Student: The target is large ribosomal subunit protein uL6 from Desulfovibrio desulfuricans: MSRIGKLPIPVPNGVEVKIGTDVVEVKGPKGSLSTPVCSLLQYEQADGHVVLTRIEDDRVTRAQHGLRRSLLSNCIDGVTKGFSKALEVIGVGYRVAVKGNIIELQVGYSHPVLVELPEGLKATVEGQVLTISGIDKELVGEMAARIRRIRKPEPYKGKGIKYATETIRRKVGKSGGKK

The starting nanobody, numbered sequentially like the target, is: EVKLVESGGGLVQPGGSLRLSCAASGFTSTPWYMGWYRQTPGKQRDLVADIDAAGFKIYGDSVKGRFTISRDNTKNTVYLQMNSLKPEDTAVYYCAAVASRYTDELYWGQGTQVTVSS

Tutor: Every structure and outcome here comes from computing and comparing models of the complex, not from measurement.

Student: What does D104Y do in the first trial?

Tutor: The binder's D104, in CDR3, forms a salt bridge with target R149. Tyrosine is predicted to be severely damaging, so the starting design remains the current lead. No reliable pose emerges, probably because a bulky, neutral ring cannot replace the charge pairing.

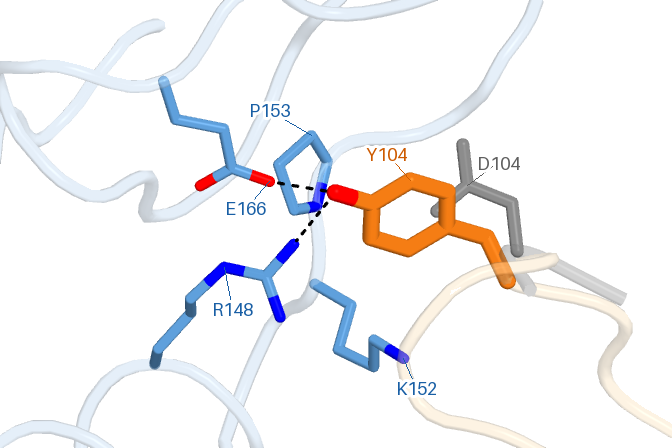
D104Y near target R148, K152, P153 and E166, with the old binder overlaid on the new pose, the old side chain gray, the new orange and target residues blue. Here and below, any dashes link polar atoms that lie close in one sampled model; a bond that most other predictions lack is treated as absent in the text.

Student: And R101P, also in CDR3?

Tutor: The arginine makes salt bridges with target E138 and E142. On this design, proline is predicted to be very damaging. The binder cannot be placed with confidence, which suggests that the starting interface depends on those bridges.

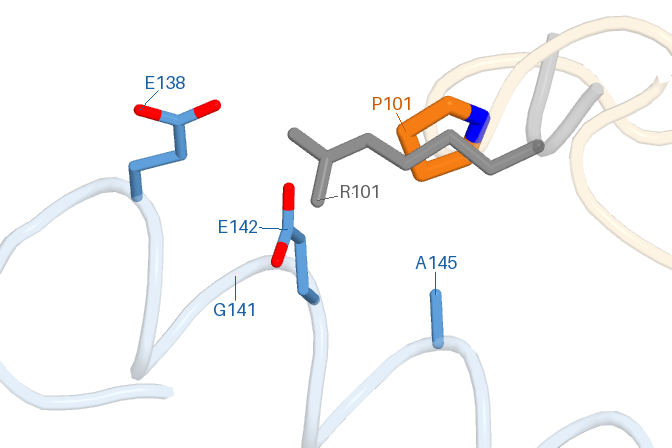
R101P beside target E138, G141, E142 and A145.

Student: D50E lengthens a CDR2 acid that pairs with target R146. What happens?

Tutor: It is predicted to be damaging. The glutamate pairs with target R149 instead, and binder W32 loses its hydrogen bond to target E142. The charge is unchanged, so reach seems to matter here.

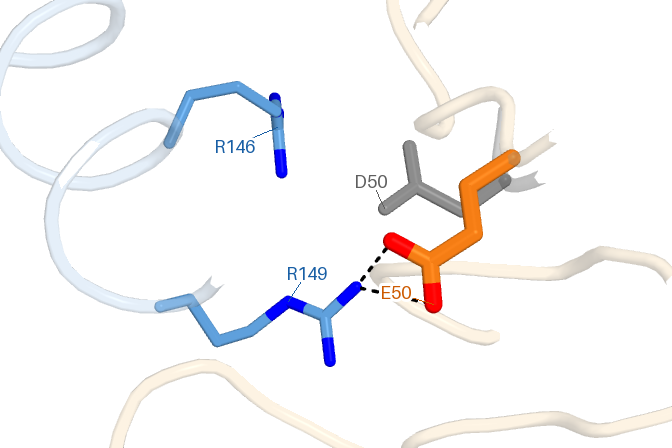
D50E with target R146 and R149.

Student: What about W32Y, Y33E and L106D together?

Tutor: In CDR1, W32 hydrogen-bonds to target E142 and lies against A145, R146 and R149, while Y33 rests on target R149. L106, in CDR3, has no consistent contact. The set is predicted to be slightly advantageous and becomes the current lead.

Y32 keeps the bond to E142 and the contact with R146. E33 forms a salt bridge with target R146, D106 forms one with target K152, and binder D104 gains one with target R148. Adding acids opposite this basic surface plausibly helps, though no single mutation can take the credit.

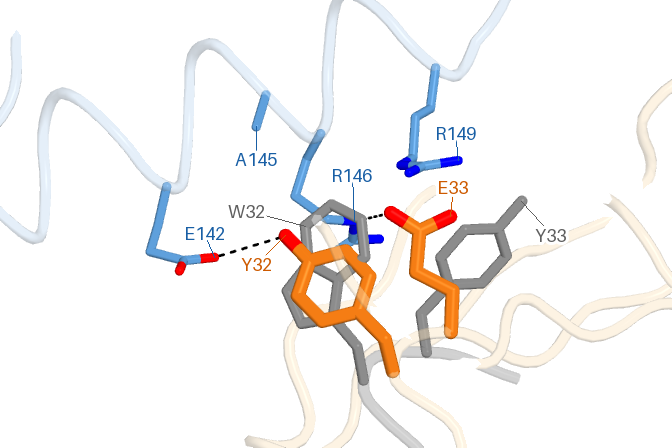
W32Y and Y33E facing target E142, A145, R146 and R149.

Student: How does the current lead respond to T28S, Y32D and E33Q?

Tutor: T28, in CDR1, has no steady partner, while Y32 and E33 hold the contacts just described. This trial is predicted to be damaging. Neither S28 nor D32 engages the target steadily. Q33 touches target R146 and hydrogen-bonds to R149, but an amide cannot form a salt bridge. Losing that bridge along with the tyrosine's contacts may explain the result.

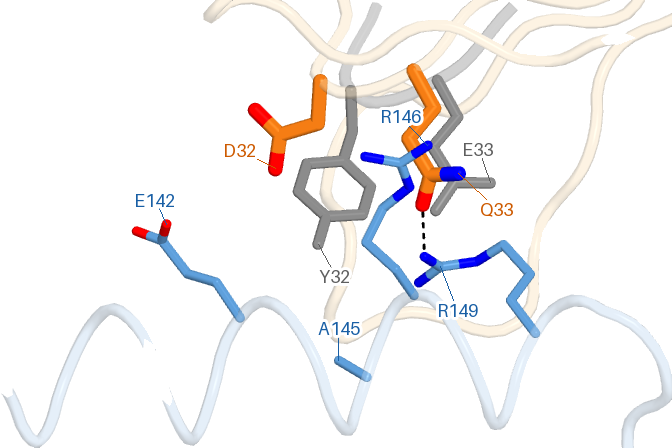
E33Q and Y32D near target E142, A145, R146 and R149.

Student: What of D52L, I58V and R101I?

Tutor: In CDR2, D52 pairs with target R146, and I58 sits against the target's hydrophobic V115 and I150. R101 still bridges to target E138 and E142. The combination is predicted to be highly damaging, and it yields no trustworthy pose. Removing charge pairs while shrinking a hydrophobic contact may be too much at once.

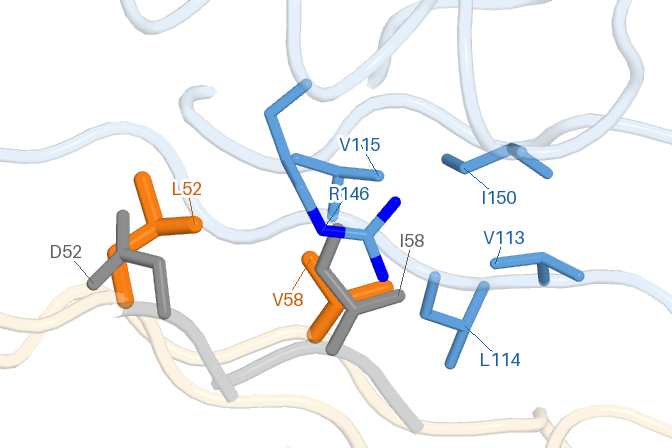
I58V and D52L with target V113, L114, V115, R146 and I150.

Student: And V98D, S100G and T103E in CDR3?

Tutor: V98 and S100 only graze target R149, and the backbone of T103 hydrogen-bonds to it. These mutations are predicted to be severely damaging. Without a dependable pose, contacts cannot say why. Acids near an arginine look attractive, but these substitutions, including a flexible glycine, might disturb the loop's shape.

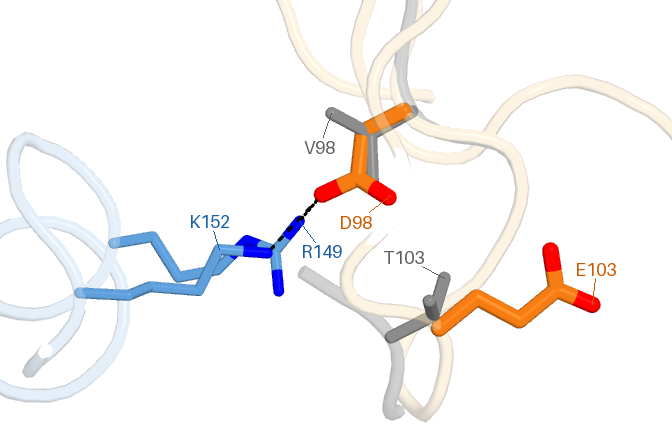
V98D and T103E near target R149 and K152, with the old binder overlaid on the new pose.

Student: How do Y32W, D52F and A54P fare?

Tutor: Y32 touches target E142 and R146, D52 pairs with that same arginine, and A54 in CDR2 has no lasting contact. Together they are predicted to be very damaging, leaving the binder's placement uncertain. Tryptophan fits at 32 in the starting design, so suspicion falls more on the bulky phenylalanine or rigid proline, though neither is tested alone.

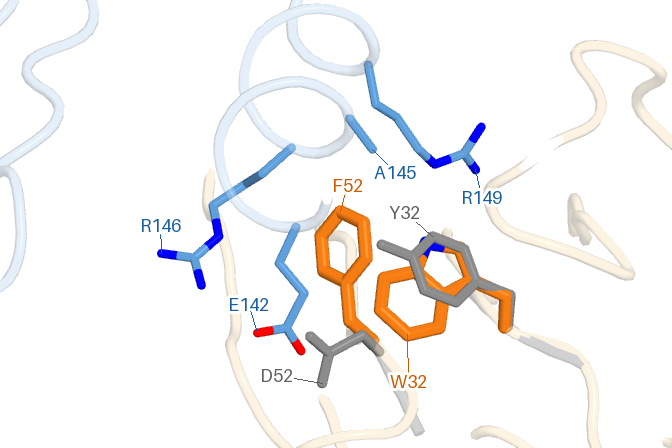
Y32W and D52F near target E142, A145, R146 and R149, with the old binder superimposed on the new pose.

Student: What happens with E33Y, D52A and E105D?

Tutor: E33 and D52 both form salt bridges with target R146, while E105 in CDR3 has no regular partner. The change is predicted to be damaging. Y33 leans on target R149, A52 and D105 make only glancing contacts, and binder Y32 shifts its hydrogen bonding to the target's backbone. A likely cost is taking both acids away from R146 together.

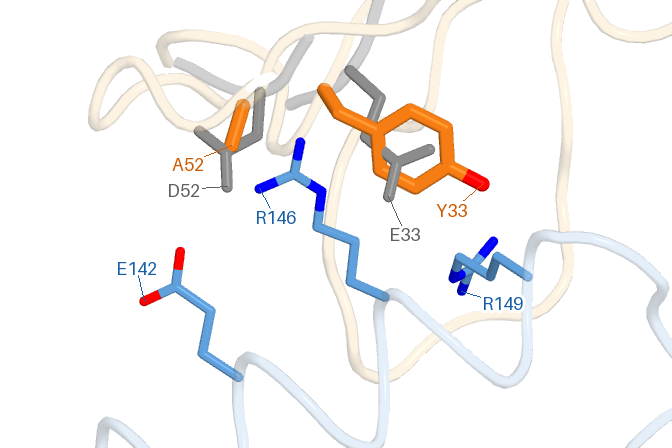
E33Y and D52A with target E142, R146 and R149.

Student: Y32N replaces the ring that touches target R146 and bonds to E142. What is the effect?

Tutor: Asparagine is predicted to be tolerated, with essentially no change, so the current lead keeps tyrosine. N32 still hydrogen-bonds to E142. Elsewhere, binder E33 loses its bridge to R146 while binder I58 gains contact with it. Since tryptophan, tyrosine and asparagine can donate a hydrogen bond and aspartate ordinarily cannot, a donor may matter more than a ring.

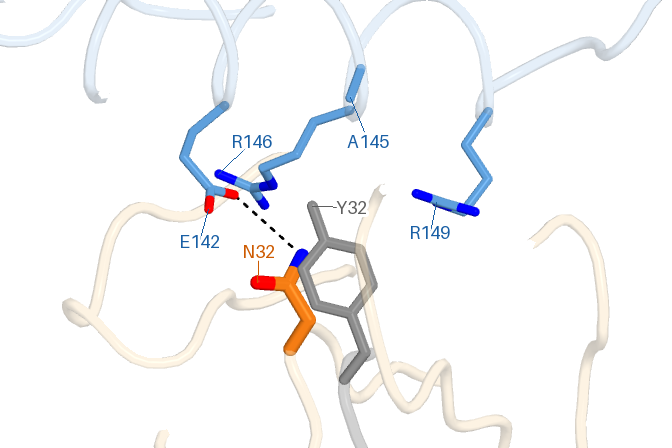
Y32N beside target E142, A145, R146 and R149.

Student: What does R101P do on the current lead?

Tutor: Here R101 bridges to target E138 and E142, and its backbone bonds to target R149. This time proline is predicted to be advantageous, and it is carried forward.

P101 rests against E142 and keeps the backbone bond. Binder Y102 gains contact with target A145, and binder I58 with target R146, although Y32 loses its bond to E142. The same mutation is very damaging in the starting design, so context decides. Perhaps the salt bridges acquired since then make the arginine dispensable, letting proline steady the loop.

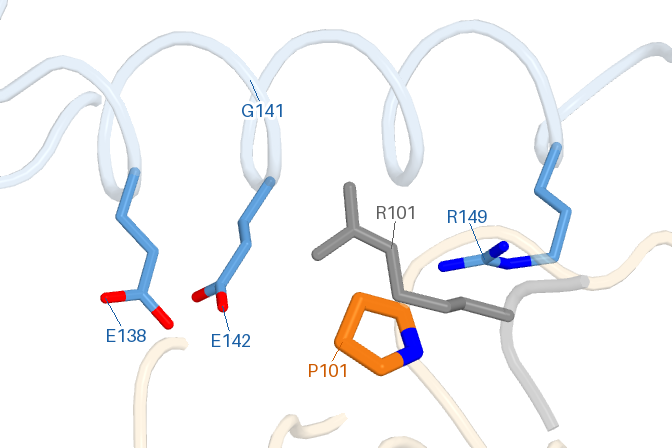
R101P with target E138, G141, E142 and R149.

Student: And D106W, at the acid that pairs with target K152?

Tutor: It is predicted to be tolerated, making little difference, and D106 stays. Tryptophan lies against target R149 instead. Binder E33 loses its bridge to target R146, while framework K64 gains one to target E116. The gains and losses may roughly cancel.

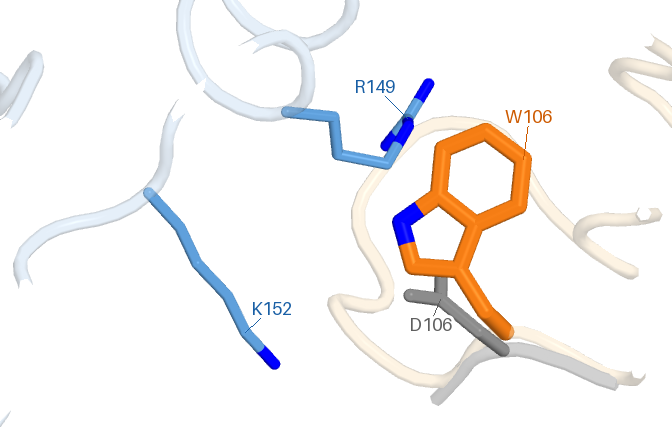
D106W near target R149 and K152.

Student: What about D52A, K57D and A99P?

Tutor: D52 pairs with target R146, K57 in CDR2 brushes target E116 and R146, and A99 in CDR3 has no stable contact. The trio is predicted to be advantageous and becomes the current lead.

A52 still touches R146, D57 only skims E116, and P99 has no steady partner, so the contacts do not explain the gain. Proline may stiffen CDR3, or the charge reversal at 57 may suit the basic surface. Unlike the earlier trial containing D52A, this one keeps E33.

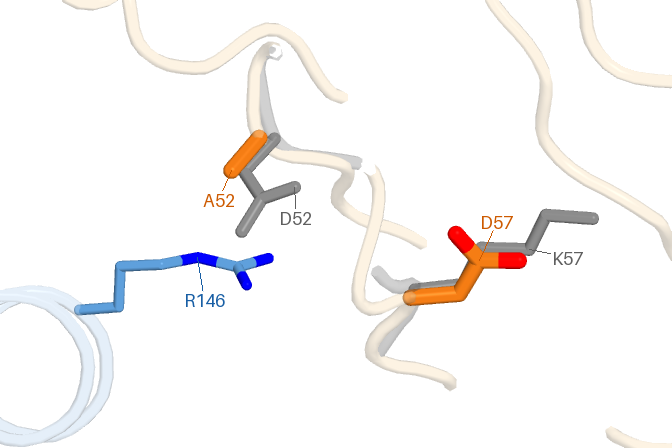
D52A and K57D beside target R146.

Student: How about Y32W, A52F and P101I?

Tutor: In the current lead, Y32 again bonds to target E142, A52 touches target R146, and P101 contacts target E142 and R149. The set is predicted to be severely damaging, and no credible pose results. Every trial with leucine or phenylalanine at 52 ends this way, hinting at crowding, but each also carries other mutations.

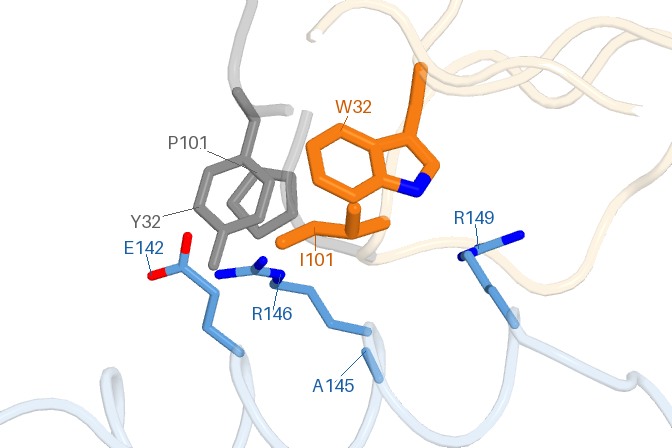
P101I and Y32W near target E142, A145, R146 and R149.

Student: Which design is best overall?

Tutor: The one carrying W32Y, Y33E, D52A, K57D, A99P, R101P and L106D. Its interface is confidently modelled and predicted to be far better than the starting one: EVKLVESGGGLVQPGGSLRLSCAASGFTSTPYEMGWYRQTPGKQRDLVADIAAAGFDIYGDSVKGRFTISRDNTKNTVYLQMNSLKPEDTAVYYCAAVPSPYTDEDYWGQGTQVTVSS

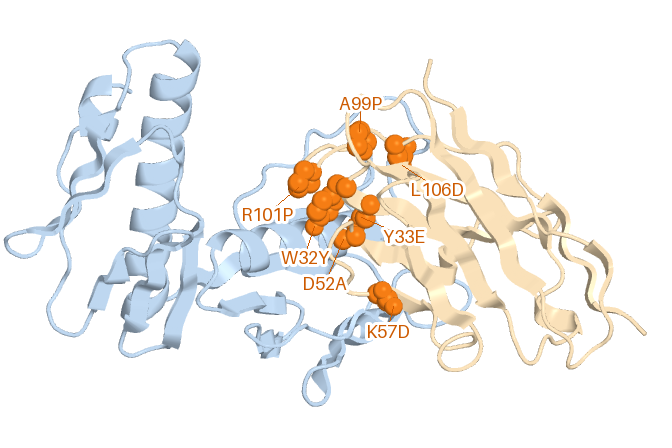
The final complex, with the target pale blue, the binder pale orange and side chains that differ from the start as orange spheres.

Student: So what does this target want from a binder?

Tutor: The predictions favor well-placed acids facing target R146, R148, R149 and K152: glutamate at binder position 33 and aspartate at 50 and 104, with 106 more forgiving. Near target E142, they favor a hydrogen-bond donor at 32 and, once Y32, E33 and D106 are present, proline at 101.

The best model also keeps the binder's hydrophobic L47, F56 and I58 against target V113, P118, V115 and I150, with hydrogen bonds from binder D46, Y59, D61 and S62 along target residues 110 to 114. The predictions disfavor lengthening D50 or putting tyrosine at 104. Less certainly, since the mutations come in groups, they argue against bulk at 52, removing the acids at 33 and 52 together, and adding acids at 98 and 103.